# Mutating a nanobody against a bacterial DUF2442 domain-containing protein

Target: MVRVRSVEIEPNFHLRLTFTNGETRCFDMRPYLDLPVFRRLRDPAFFALAHVEYGTVVWPGAIDIAPETLYERSMAVVRTETSHHA

Starting nanobody: QVQLVESGGGSVQPGGSLRLSCVVSGYTISTFFIGWFRQVPGKGLEWVSGINPSGSRTYYADSVKGRFTISQDNAKNTVYLQMNSLKPEDTAMYYCAAFDLEGDYDDGSTYWGKGTQVTVSS

Co-folded model of the target and the binder:
Amino acid sequence: MVRVRSVEIEPNFHLRLTFTNGETRCFDMRPYLDLPVFRRLRDPAFFALAHVEYGTVVWPGAIDIAPETLYERSMAVVRTETSHHA
Amino acid sequence: QVQLVESGGGSVQPGGSLRLSCVVSGYTISTFFIGWFRQVPGKGLEWVSGINPSGSRTYYADSVKGRFTISQDNAKNTVYLQMNSLKPEDTAMYYCAAFDLEGDYDDGSTYWGKGTQVTVSS
């Protein structure tokens, strides 16, 4: 069972997510911003209110998104230094 | 027209306390979700805390949970952020923002204060 451990805001309505399985993934929220439940997220300041509750991303006012959606629809983050030279 | 004014910032030593106030005018605070944000030079905007329109639910970033308390006083149209056990890492400009989720004034409107500086250093 994959759950969200942390969320950070990135430009253009992207979320940088870490999951309990150790993966870091980037989720593009833009395809979802036209849905009525997510319309408020078009405001960058409101979007920045994202935090983790109950193993997923939540915005104040009980706006949330399923952790399976976040995992299945995100892209793995590719680093220029994949093994870390340390 | 909605206006927000923060106050209560200042300089304190580590372990100290401050209480920030966000006074809202032009509309009742029960209309809005109110959030506190902070910005540290060289970093992006960080959400700190929030309170829903009724005041029945409060929200905290993990970095401040257990140390900060958000509250509201509807009679004074004011939201407070009590900041205890302050750390140098809490040094930032603090802003309050009001989010109109139901759109009575403007759909999707967000209103900002000018900010109040909090500095935690020895």

The site on this DUF2442 protein combines a hydrophobic patch (A45, F46, L49, P60) with charged and polar neighbours (R39, R40, D43, H51, E53). Nanobody F33 in CDR1, F99 and L101 in CDR3, and framework F37, W47 and W112 cover the patch. CDR3 also hydrogen-bonds to target R40 through the S109 backbone and to D43 through T110.

All structures and outcomes here are computed, not measured, so real binding may differ. Numbering is sequential along each chain, without an antibody scheme. Mutations are always in the nanobody, and each mutant is built on and compared with the template, the best design so far.

## 1. D100N

D100N appears inconsequential for predicted binding. Aspartate and asparagine at this CDR3 position both only graze target R40, so the charge seems to matter little. Nanobody Y105 gains contact with target R39 and R40, to no net benefit. The template stays.

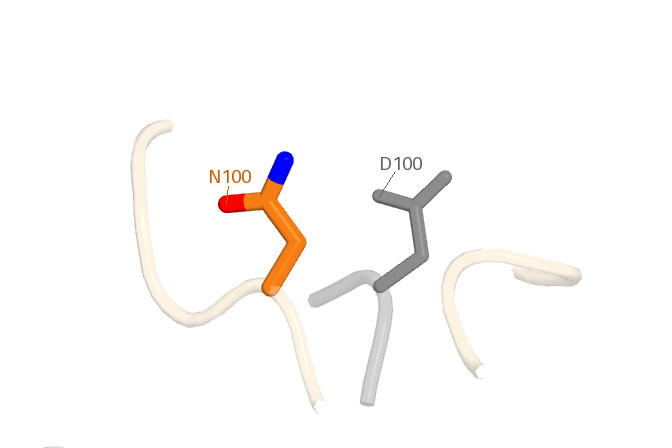
D100N, with the old side chain gray and the new one orange; target residues, blue in the close-ups, are too distant to appear here. Dashes in these pictures mark polar contacts in a single prediction; a bond that most other predictions lack is treated as absent in the text.

## 2. Y59R

Y59R leaves the nanobody a stronger binder in the prediction. The CDR2 tyrosine only brushes target H51 and E53, whereas arginine lies against H51 and hydrogen-bonds to it. Its long, flexible side chain probably suits this polar strand better. This mutant becomes the template.

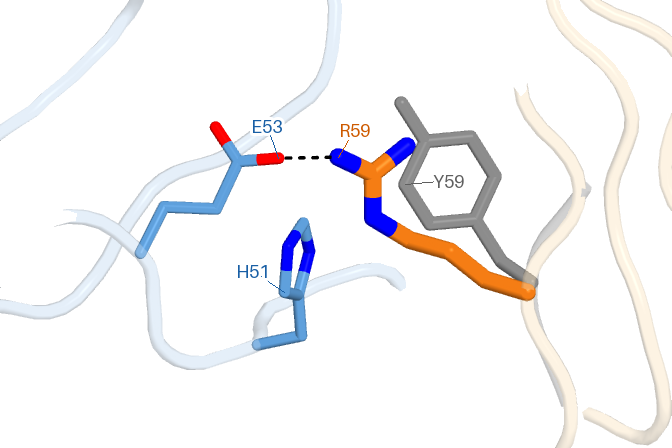
Y59R beside target H51 and E53.

## 3. F99S

The predicted effect of F99S on target engagement is a large reduction. F99 in CDR3 rests on target A45, F46 and L49, and with serine the model finds no reliable binding mode. A small polar side chain presumably leaves the heart of the hydrophobic patch uncovered.

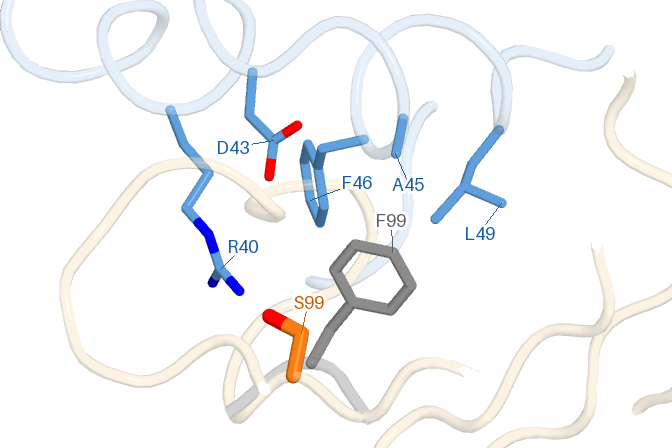
F99S amid target R40, D43, A45, F46 and L49.

## 4. R59Y+D100R+T110G

With R59Y+D100R+T110G, predicted binding is far down against the template, and the nanobody has no convincing placement. In the template, R59 hydrogen-bonds to target H51, the D100 backbone to R40, and T110 to D43. Glycine lacks threonine's hydroxyl, and arginine at 100 could repel R40, but the effects cannot be separated.

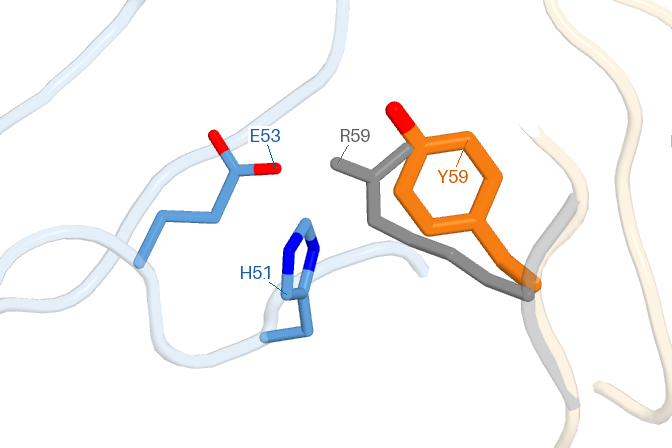
R59Y near target H51 and E53.

## 5. F33L+R59K+L101T

The F33L+R59K+L101T mutant is one to drop: it is predicted to bind far worse, with no dependable docking. Template F33 covers target L49 and P60, while L101 covers F46 and P60, so shrinking both may strip the patch of cover. Lysine keeps the charge at 59, but its ability to replace arginine against H51 is not tested alone.

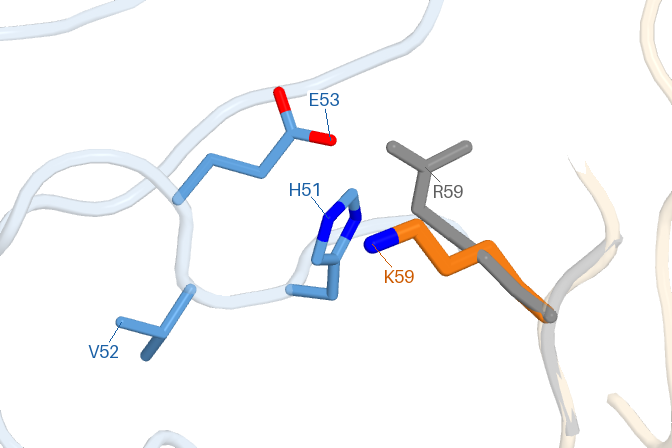
R59K near target H51, V52 and E53.

## 6. F33M+R57H+R59Y

F33M+R57H+R59Y appears highly detrimental to predicted binding, and the modelled complex is too uncertain to read. The mutations remove the ring over target L49 and P60, the salt bridge from CDR2 R57 to target E53, and the arginine at H51. Histidine, shorter and mostly neutral, is unlikely to sustain that bridge, though any of the three could be responsible.

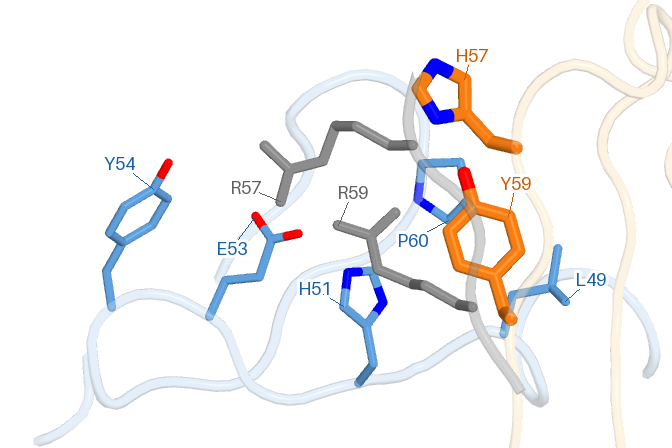
R59Y and R57H with target L49, H51, E53, Y54 and P60.

## 7. R59Y+T110D

R59Y+T110D is expected to leave a much weaker binder, one the model cannot place with confidence. Besides giving up the arginine at target H51, it puts a carboxylate where T110 hydrogen-bonds to target D43. Repulsion between the two aspartates is a plausible contributor.

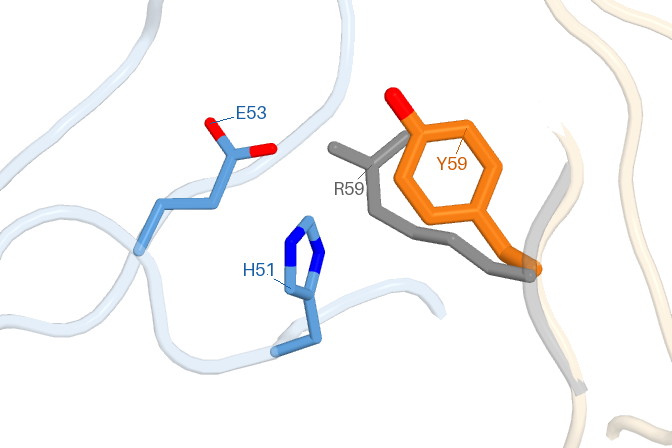
R59Y alongside target H51 and E53.

## 8. R59D+F99Y

Under R59D+F99Y, computed target engagement falls sharply and no trustworthy arrangement emerges. Aspartate replaces the arginine bonded to target H51 and brings negative charge near E53. Tyrosine keeps the ring at 99 but adds a hydroxyl that may be hard to bury against target A45, F46 and L49. Either could be costly.

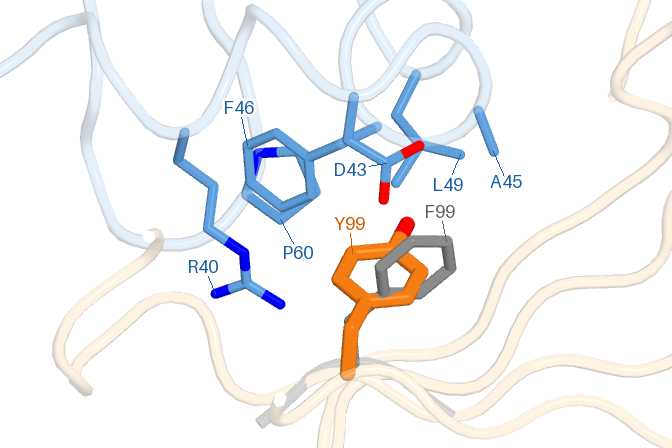
F99Y surrounded by target R40, D43, A45, F46, L49 and P60.

## 9. F33Y+Y105I

With F33Y+Y105I, predicted binding is up against the template. Y33 sits on target L49 and P60 just as phenylalanine does, and CDR3 position 105 has no lasting target contact before or after. The contacts therefore explain neither the gain nor which mutation supplies it. Both join R59 in the new template.

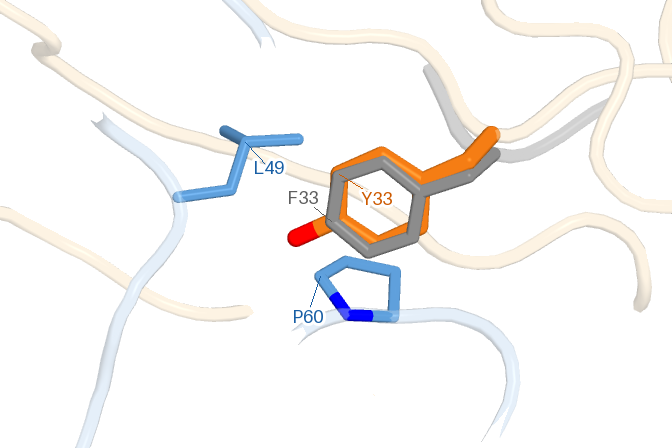
F33Y against target L49 and P60.

## 10. Y33V+T110Y

The Y33V+T110Y mutant is a drop, with far worse predicted binding and no credible docking. Valine probably cannot span target L49 and P60 as the ring does. Tyrosine may be too long to reproduce threonine's hydrogen bond to target D43. Their separate costs are unknown.

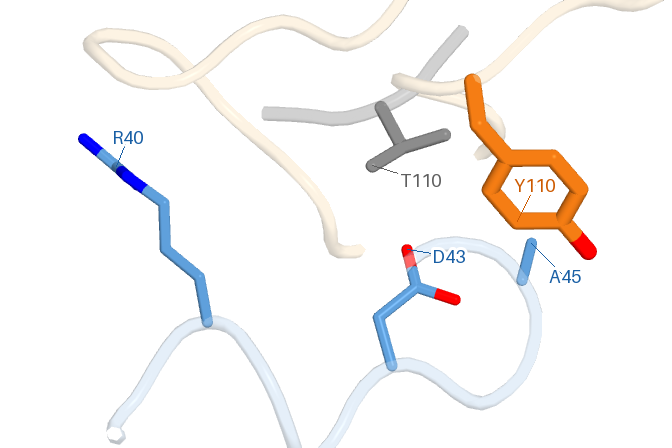
T110Y near target R40, D43 and A45.

## 11. F99Y+L101P

F99Y+L101P appears very damaging to modelled binding, leaving the nanobody's position unresolved. It alters both CDR3 residues that touch target F46. Tyrosine again brings a hydroxyl to the hydrophobic patch, while proline lacks leucine's reach toward F46 and P60 and may distort the loop. With F99Y again accompanied, its own effect remains open.

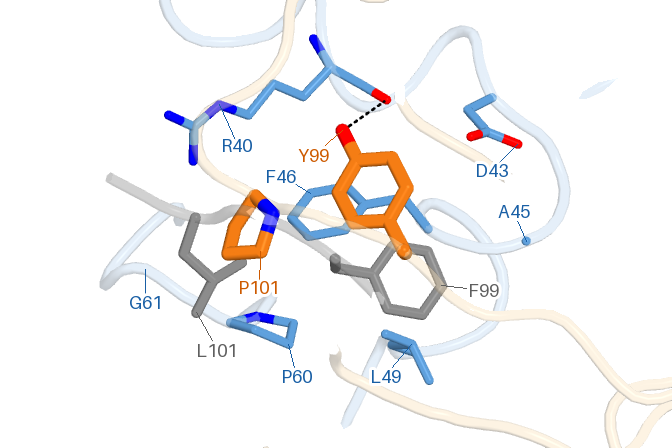
F99Y and L101P with target R40, D43, A45, F46, L49, P60 and G61.

## 12. R59Y

R59Y alone leaves the nanobody a weaker binder by prediction, so R59 stays. In this template arginine rests against target H51 without the earlier hydrogen bond, and tyrosine touches H51 too, so the contacts do not explain the loss. Positive charge near target E53 may be what counts. This drop is milder than in mutants 4, 6 and 7, suggesting their other mutations add harm, although their template differs.

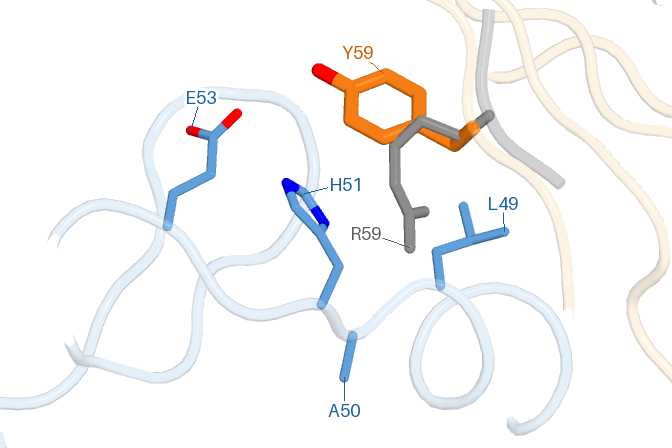
R59Y beside target L49, A50, H51 and E53.

## 13. T31R+N52D+G108Q

The predicted effect of T31R+N52D+G108Q on target engagement is an improvement. Positions 31 in CDR1 and 52 in CDR2 make no persistent target contact in either form. Nor does G108 in CDR3, but glutamine there lies along target R40 and hydrogen-bonds to it, as an amide oxygen readily can with arginine. The S109 backbone and T110 also pick up hydrogen bonds to R40. This network is the likeliest explanation, though no mutant isolates G108Q. All three mutations enter the template.

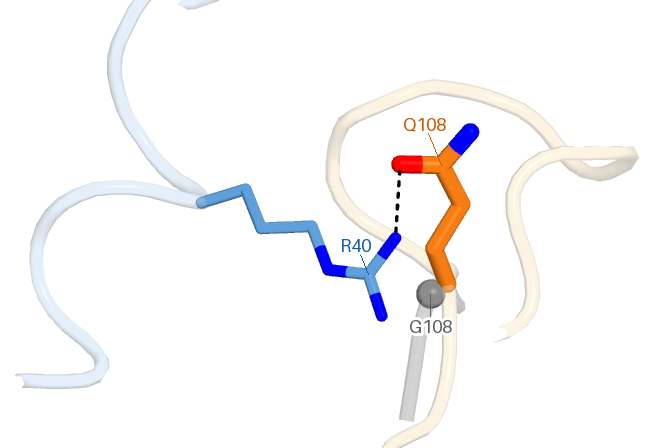
G108Q next to target R40.

## 14. L101T+Q108N+S109T

With L101T+Q108N+S109T, expected binding is far below the template's, and the model settles on no clear complex. Threonine offers less hydrophobic surface than L101 to target F46 and P60, and asparagine may fall short of R40. Branching at 109 could disturb its backbone bond to R40. Each swap is modest, and none can be singled out.

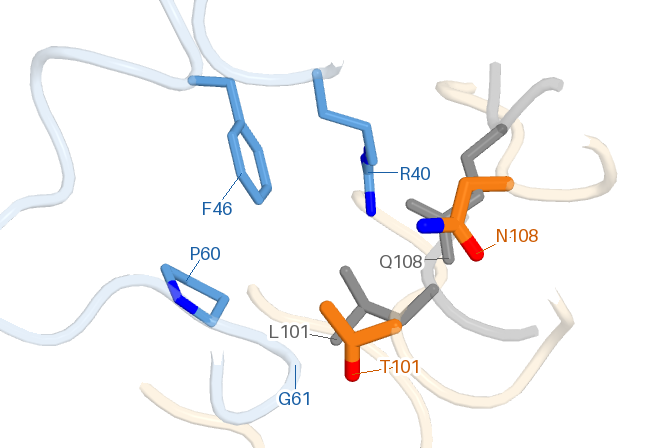
L101T and Q108N with target R40, F46, P60 and G61.

## 15. T110W

The T110W mutant is a drop, computed to bind far worse. Tryptophan keeps a hydrogen bond to target D43 and reaches A45 and F46, but loses threonine's bond to R40, and the nanobody shifts. Its F99 leaves target A45 and L49 for R40 and D43, and its F37 loses A45. A new backbone bond from nanobody G103 to R40 does not compensate. The bulky indole seems to displace F99 from its hydrophobic seat.

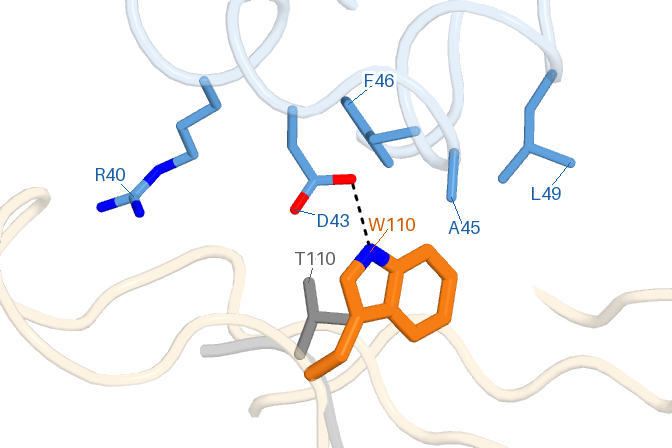
T110W among target R40, D43, A45, F46 and L49.

## 16. Y33L+D100S+S109G

Y33L+D100S+S109G appears strongly detrimental to predicted binding. The mutated positions keep their contacts: L33 touches target L49 and P60, and the backbones of S100 and G109 still bond to R40. However, nanobody Q108 comes away from R40, and T110 loses its bond there. Glycine may loosen the loop, or leucine may fit less snugly than a ring. The template stays.

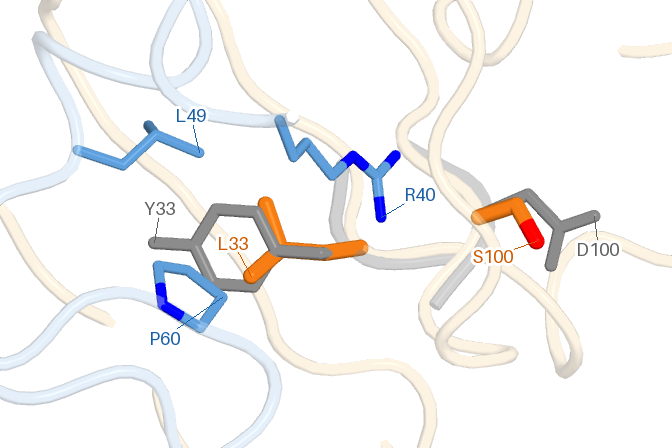
Y33L and D100S with target R40, L49 and P60.

## What this target wants

The best design is mutant 13, carrying T31R+F33Y+N52D+Y59R+Y105I+G108Q. It is predicted to bind far better than the start, with moderate confidence in the modelled interface.

Final nanobody: QVQLVESGGGSVQPGGSLRLSCVVSGYTISRFYIGWFRQVPGKGLEWVSGIDPSGSRTRYADSVKGRFTISQDNAKNTVYLQMNSLKPEDTAMYYCAAFDLEGDIDDQSTYWGKGTQVTVSS

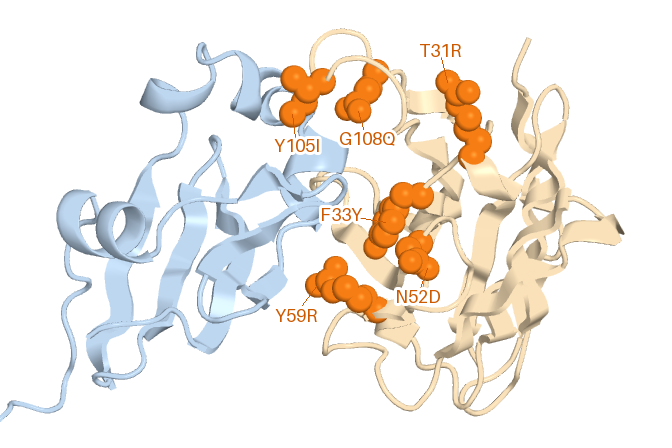
The final complex, with the target pale blue, the nanobody pale orange and side chains that differ from the start as orange spheres.

The predictions favor hydrophobic cover over target A45, F46, L49 and P60: phenylalanine at nanobody 99, leucine at 101 and an aromatic ring at 33, supported by framework F37, W47 and W112. The evidence is direct for F99, but rests on combined mutations for 33 and 101.

Around that core, they favor complementary polar groups. CDR2 R57 pairs with target E53, and R59 lies against H51. In CDR3, D106 forms a salt bridge with target R39, while Q108, T110 and the backbones of 100 and 109 hold R40. T110 also bonds to D43.

The clearest things to avoid are a small polar residue at 99, bulk at 110 and tyrosine in place of R59. Acidic residues facing target D43 or E53, and smaller side chains at 33, 101 or 108, also look unfavorable, though they appear only alongside other mutations.